Fitting a nanobody to the helices of Stenotrophomonas ParA

The starting design is a nanobody that sits against a largely helical patch of the chromosome partitioning protein ParA from Stenotrophomonas.

Target sequence: MDTKLTRAELNDRLDDLKARAAIIAKSSPAGEQAQEVAGEAEVLEQYVATQDHRYFHDQVEAIIRDAGMVEPEAGNE

Starting nanobody: EVQLQASGGGLVQAGGSLRLSCAASGRISGNYDSAWFRQAPGKEREFVTAISGDGDSTSYTDSVKGRFTISRDNAKNTVYLEMNSLKPEDTAVYYCATLVPSPSGGGVGKRKDLYWGQGTQVTVSS

This is the structural model for those sequences.
Amino acid sequence: MDTKLTRAELNDRLDDLKARAAIIAKSSPAGEQAQEVAGEAEVLEQYVATQDHRYFHDQVEAIIRDAGMVEPEAGNE
Amino acid sequence: EVQLQASGGGLVQAGGSLRLSCAASGRISGNYDSAWFRQAPGKEREFVTAISGDGDSTSYTDSVKGRFTISRDNAKNTVYLEMNSLKPEDTAVYYCATLVPSPSGGGVGKRKDLYWGQGTQVTVSS
């Protein structure tokens, strides 16, 4: 069953997501990069404790932004 | 279940060369993106270089441009890192990583699985 991650364990998983983002930014087509990272974040979110959800989402957005990924046009539609 | 075997590390004098290999085995299908990371003692793991699954796109961190070359042999499922003009600051444990398309991919097949090899030590003496 699912034990929620501690903040420290979440940070370890976020470090792994950063590494994934770095690979994606350097090798995947620009139009798919942010969706690939977001898809992996959705899987990880299942294990994020309720008090860490805001932090988690902020970290994922920062990972995408720091990797230089092109964000989808959701804000203009 | 993909396994990555990194090899080729060792001790070399400054100015020397090494070639690292990262062989993938197991349930690997389609093109997969690969990269090398490194971690020096007391430092965070850092990106070194990446190569796209089809081999058409490569990138390098600034400190290794012109000295390191990434390449791949898809018939052998192996990625290579050729390291020339090595400097003591290149001393680190080098890790290879791959993103492999997942057979059970979520949504419209956008999931990829991240796999790491065990590290191989590179030591550059002055």
């Amino acid at each position: 069953m699912d034990t929620k991650l501690t903040r420290a364990e979440l940070n370890d998983r976020l470090d792994d997501l950063k590494a994934r983002a770095a690979i994606i930014a350097k090798s995947s087509p620009a139009g798919e990069q942010a969706q690939e990272v977001a898809g992996e974040a959705e899987v990880l979110e299942q294990y994020v404790a309720t008090q860490d959800h805001r932090y988690f989402h902020d970290q994922v957005e920062a990972i995408i932004r720091d990797a230089g990924m092109v964000e989808p046009e959701a804000g203009n539609e | 279940e993909v396994q990555l075997q990194a090899s080729g590390g060792g001790l070399v004098q400054a100015g020397g060369s090494l070639r690292l290999s990262c062989a993938a085995s197991g349930r690997i299908s389609g093109n997969y993106d690969s990269a090398w990371f490194r971690q020096a003692p007391g430092k965070e793991r850092e990106f070194v270089t990446a190569i796209s699954g089809d081999g058409d796109s490569t990138s390098y961190t600034d400190s290794v441009k012109g000295r390191f070359t990434i390449s791949r042999d898809n018939a052998k499922n192996t990625v290579y890192l050729e390291m020339n003009s090595l400097k003591p600051e290149d001393t680190a444990v080098y890790y290879c990583a791959t993103l492999v398309p997942s057979p059970s991919g979520g949504g419209v097949g956008k999931r990829k699985d991240l796999y790491w090899g065990q590290g191989t030590q590179v030591t550059v003496s002055s």

Residues are numbered sequentially along each chain, not by an antibody scheme. The binder's Ala35, Phe37 and Leu99 gather around target Ile23, and its Trp116 hydrogen-bonds to target Asp16. Binder Asp33, Phe47, Ser57 and Ser59 meet target Lys26 and Ser27, while CDR3 reaches across to target Glu40. All structures and binding effects described here come from prediction rather than measurement.

1. The first round is K110R, at a CDR3 lysine that only grazes target Glu36. With it in place, the binder is predicted to bind about as well as before. Arg110 finds no lasting partner, and the starting design stays.

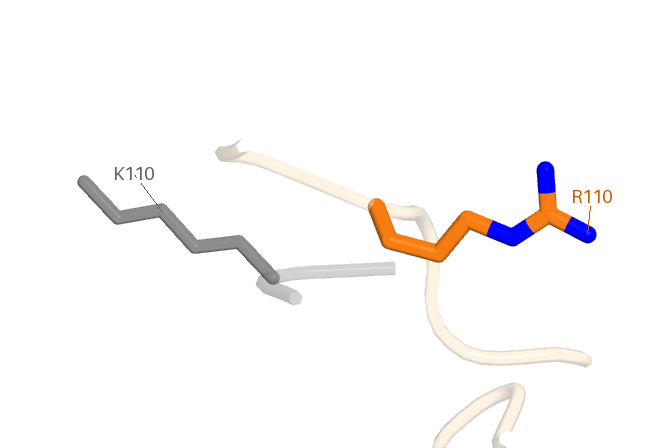
K110R, with the old side chain in gray and the new in orange; target residues, blue in these close-ups, are too distant to appear here. Dashes in these pictures mark polar contacts in a single prediction; a bond that most other predictions lack is treated as absent in the text.

2. S57Q replaces a CDR2 serine that hydrogen-bonds to the backbone of target Lys26. The predicted effect on binding is roughly neutral. Gln57 merely brushes target Lys26, Ser27 and Ser28, so that hydrogen bond seems dispensable. Ser57 is retained.

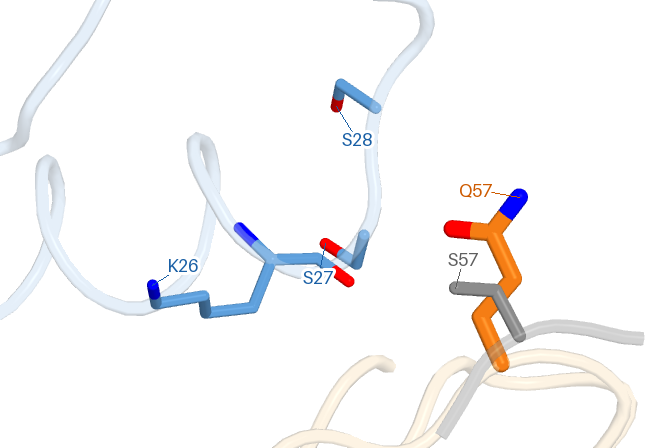
S57Q beside target Lys26, Ser27 and Ser28.

3. K112R changes a CDR3 lysine whose backbone hydrogen-bonds to target Arg20. What it does, in the model, is boost binding. Arg112 keeps that bond and adds a salt bridge to target Glu36, probably because its long, broad, charged tip reaches the carboxylate more easily. This becomes the best design so far.

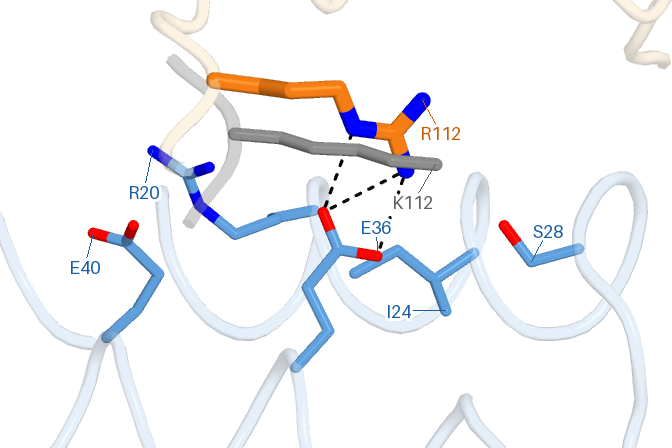
K112R with target Arg20, Ile24, Ser28, Glu36 and Glu40.

4. R111N swaps out the neighboring arginine, which forms a salt bridge with target Glu40. Compared with the best design so far, it is predicted to roughly preserve affinity. Asn111 hardly reaches Glu40, suggesting that this bridge contributes little. Arg111 stays.

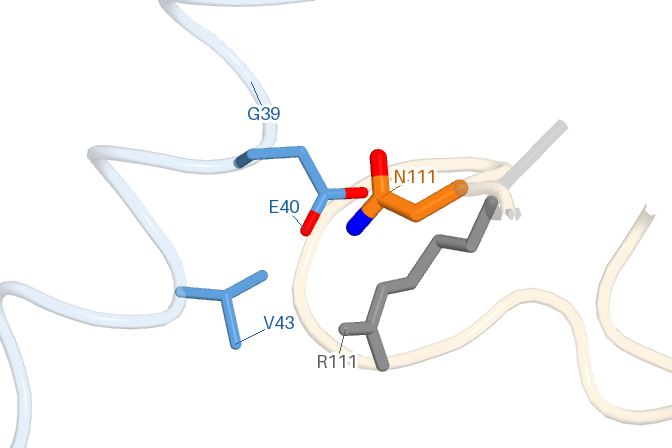
R111N near target Gly39, Glu40 and Val43.

5. R112Y puts tyrosine in place of the arginine that contacts target Arg20 and Glu36. The variant is expected to bind far less tightly, and it is dropped. The model cannot place it reliably, but an uncharged ring is presumably a poor stand-in for a flexible cation beside a glutamate.

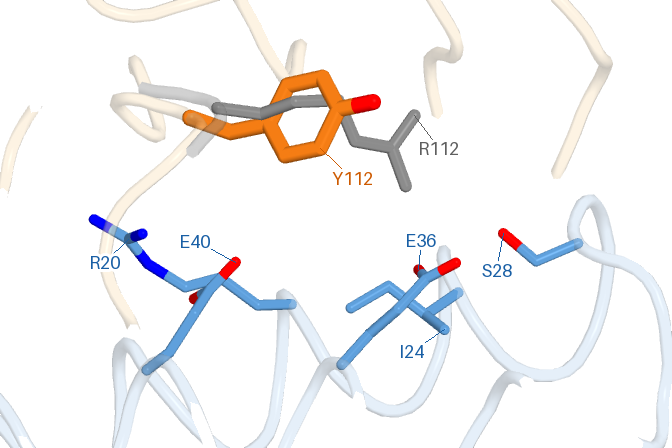
R112Y with target Arg20, Ile24, Ser28, Glu36 and Glu40.

6. R112D reverses the charge of the same arginine, the partner of target Glu36. The binder is now predicted to bind far worse. Asp112 keeps the backbone bond to target Arg20 but brings negative charge close to Glu36, which likely repels it. Binder Leu114 gains contact with Arg20, while binder Arg45 loses a salt bridge to target Asp16. Arg112 stays.

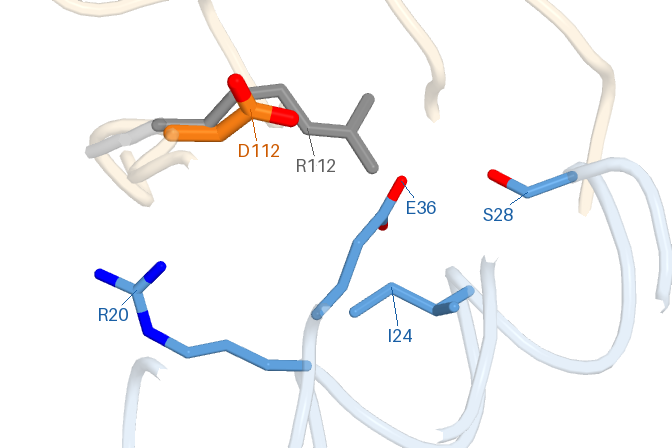
R112D with target Arg20, Ile24, Ser28 and Glu36.

7. R112N offers a small neutral amide where arginine bridges to target Glu36. The computed effect is strongly unfavorable for binding, and no dependable pose emerges. Asparagine probably lacks both the reach and the charge for the job, so it is discarded.

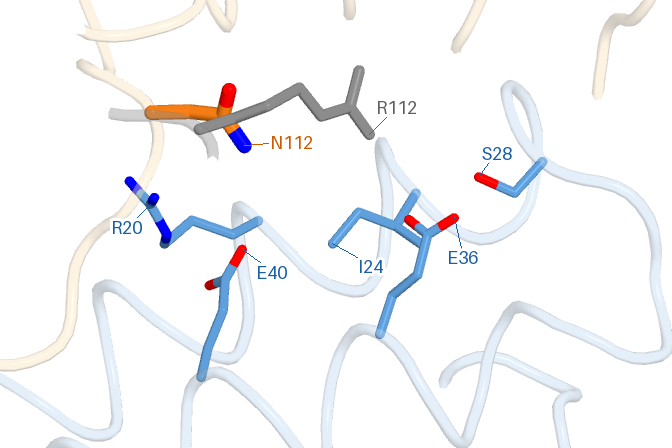
R112N with target Arg20, Ile24, Ser28, Glu36 and Glu40.

8. D33N neutralizes a CDR1 aspartate that rests against target Ser27 and hydrogen-bonds to it. The prediction is that this reduces binding. Asn33 makes the same contacts, so they do not explain the loss, though a charged carboxylate may be the stronger hydrogen-bond acceptor. Asp33 is kept.

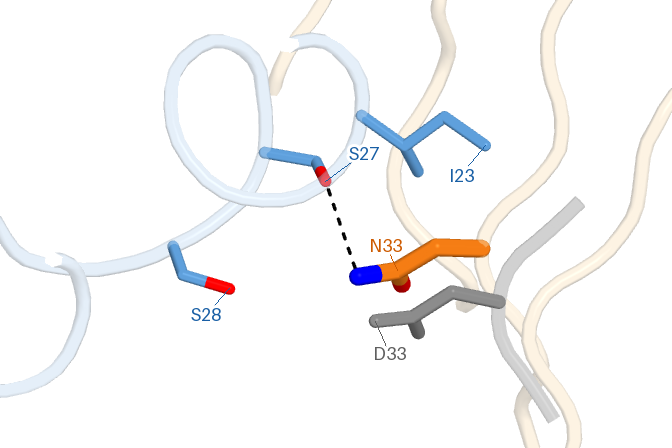
D33N near target Ile23, Ser27 and Ser28.

9. L114V shortens a CDR3 leucine that lies against target Asp16. Relative to the best design so far, it is predicted to cut affinity sharply, and the placement becomes uncertain. Valine branches closer to the backbone and may fail to reach the helix or may disturb the loop. Leu114 remains.

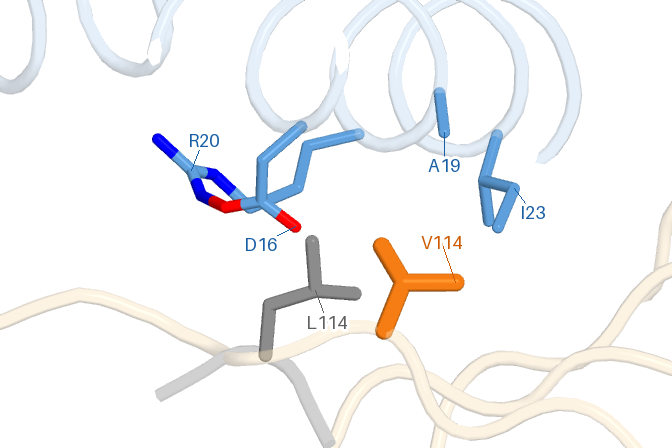
L114V with target Asp16, Ala19, Arg20 and Ile23.

10. R112H tries histidine in place of the arginine that meets target Arg20 and Glu36. This variant may well bind less tightly, according to the model. The backbone bond survives, but the Glu36 bridge disappears, as does the one between binder Arg45 and target Asp16. Histidine is shorter and mostly uncharged, which fits the loss. Arg112 stays.

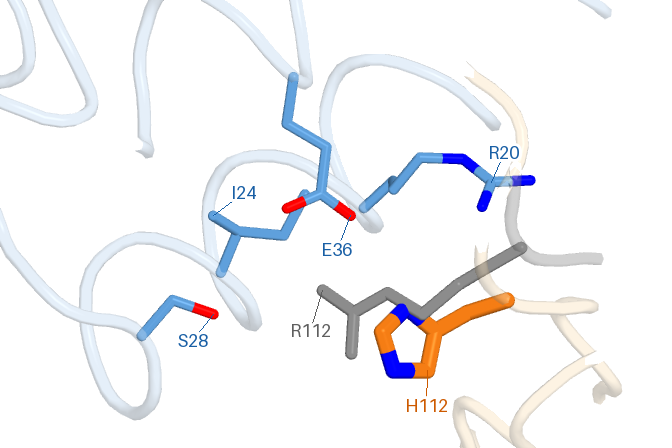
R112H with target Arg20, Ile24, Ser28 and Glu36.

11. S52T/L99R alters a CDR2 serine that skims target Ser27 and a CDR3 leucine nestled against target Arg20 and Ile23. With both in place, predicted binding is far worse, with no trustworthy pose. A positive charge between an isoleucine and another arginine could be costly, but the two substitutions cannot be judged separately. Neither is kept.

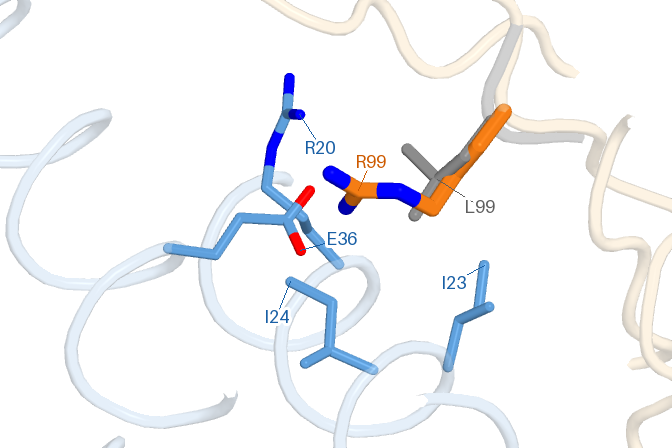
L99R overlaid on the earlier design's pose, with target Arg20, Ile23, Ile24 and Glu36.

12. S57H revisits the CDR2 serine, which in the current design only lightly touches target Lys26. The modelled effect is strongly unfavorable for binding, and the complex cannot be placed with confidence. Glutamine was tolerated earlier, so the trouble may be histidine's rigid ring rather than size alone. Ser57 stays.

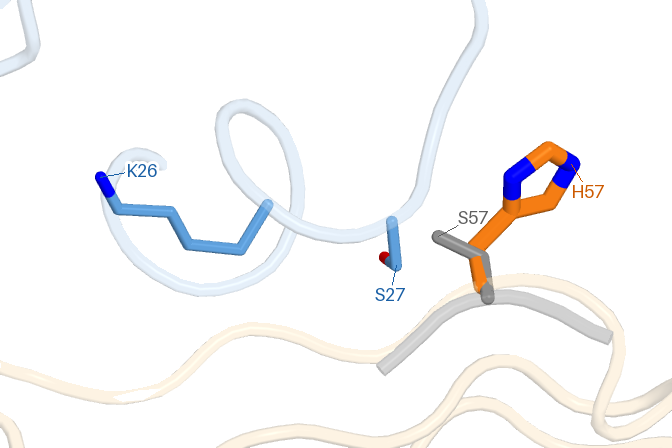
S57H overlaid on the earlier design's pose, with target Lys26 and Ser27.

13. S52T/L99Y again changes the serine near target Ser27 and the leucine against target Arg20 and Ile23. Together they are predicted to weaken binding greatly, leaving no settled pose. Tyrosine may crowd the leucine's niche, but S52T is shared with round 11 and could account for both results. The pair is set aside.

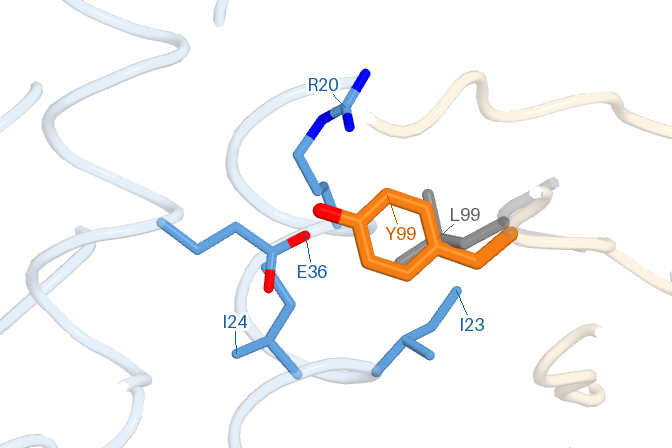
L99Y overlaid on the earlier design's pose, with target Arg20, Ile23, Ile24 and Glu36.

14. G109P replaces a CDR3 glycine that has no stable contact with the target. Compared with the best design so far, it is predicted to enhance affinity. Pro109 settles against target Gln35, and binder Lys110 now leans on target Glu36. Proline probably stiffens the loop in a useful shape while adding surface. G109P is carried forward with K112R.

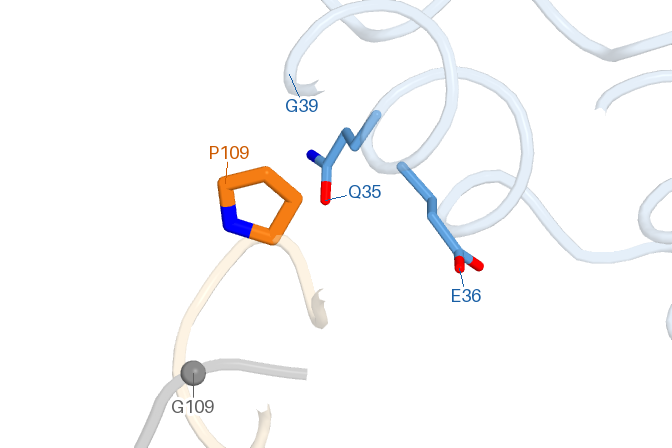
G109P with target Gln35, Glu36 and Gly39.

15. A35Q/S52N enlarges a CDR1 alanine that sits against target Ile23, along with the serine that skims target Ser27. The variant is expected to bind far less tightly, and its pose is unreliable. Glutamine may be too large and polar beside Ile23, although Asn52 could equally be responsible. Both are dropped.

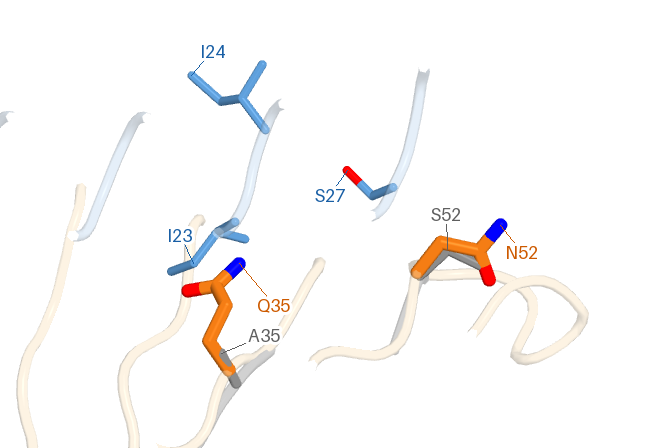
A35Q/S52N overlaid on the earlier design's pose, with target Ile23, Ile24 and Ser27.

16. S104P introduces proline at a CDR3 serine with no persistent target contact. With it, the binder is predicted to bind worse. Pro104 finds no partner either, and binder Pro109 and Lys110 lose their contacts with target Gln35 and Glu36. Stiffening here seems to shift the loop away from the helix. Ser104 stays.

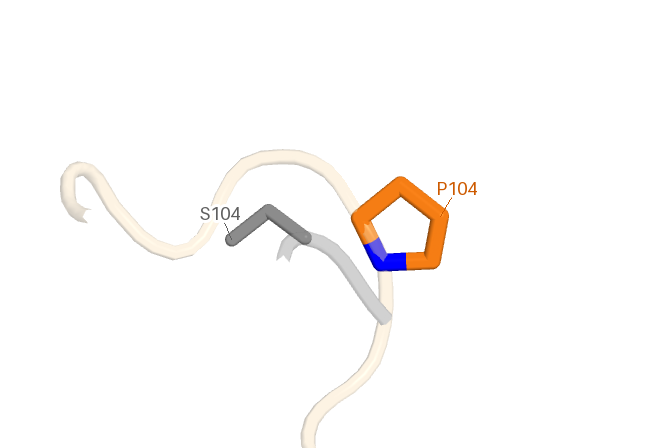
S104P, with no target residue close enough to be drawn.

17. G53S/S59G changes a CDR2 glycine with no regular target contact and a serine that rests on target Lys26. The predicted effect is favorable for binding. Ser53 still has no steady partner and Gly59 only grazes Lys26, but binder Ala50 now meets target Ile23, and binder Ser57 meets target Ser27. CDR2 may be seating itself more closely, though neither substitution can be credited alone. Both are kept.

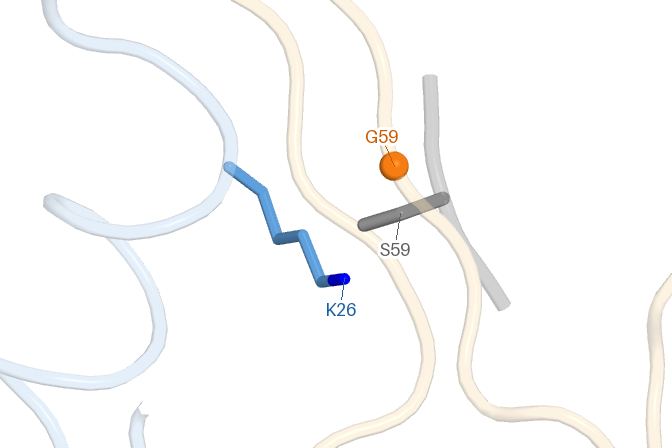
S59G beside target Lys26.

The best design overall is G53S/S59G/G109P/K112R. It is predicted to bind far better than the starting nanobody, and its interface is modelled with confidence.

Final nanobody: EVQLQASGGGLVQAGGSLRLSCAASGRISGNYDSAWFRQAPGKEREFVTAISSDGDSTGYTDSVKGRFTISRDNAKNTVYLEMNSLKPEDTAVYYCATLVPSPSGGGVPKRRDLYWGQGTQVTVSS

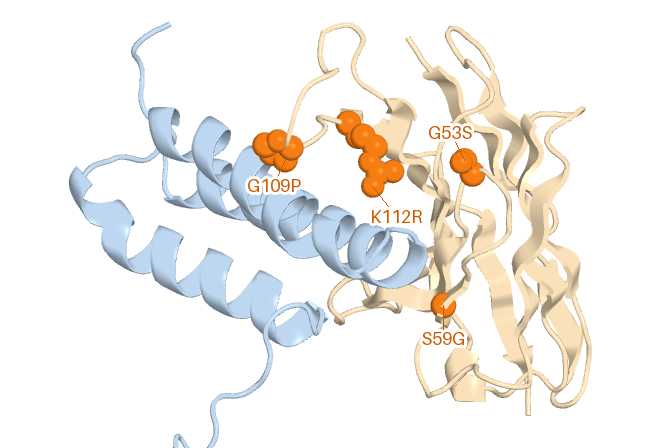
The final complex, with the target in pale blue, the binder in pale orange and the side chains that differ from the start as orange spheres.

So what does this target want? The predictions favor a snug nonpolar cover over target Ala19, Ile23 and Ile24, supplied by binder Ala35, Phe37, Ala50 and Leu99, with Phe47 against target Ala22 and Lys26. Near target Ser27, they favor aspartate at binder position 33 and small residues in CDR2. Around target Asp16, the binder uses Arg45, Trp116 and Leu114, where valine is a poor substitute.

On the target's acidic stretch, the clearest preference is for arginine at binder position 112, which bridges to target Glu36 and, in the final model, also hydrogen-bonds to target Ser28. Lysine is the next best of those tried. Binder Pro109 adds contact with target Gln35 and Lys110 ends up paired with target Glu32, while the bridge from binder Arg111 to target Glu40 appears optional.

The predictions argue against neutral or acidic residues at binder position 112, histidine at 57 and proline at 104. They also discourage larger side chains at 35, 52 and 99, with the caveat that those were only tried in pairs.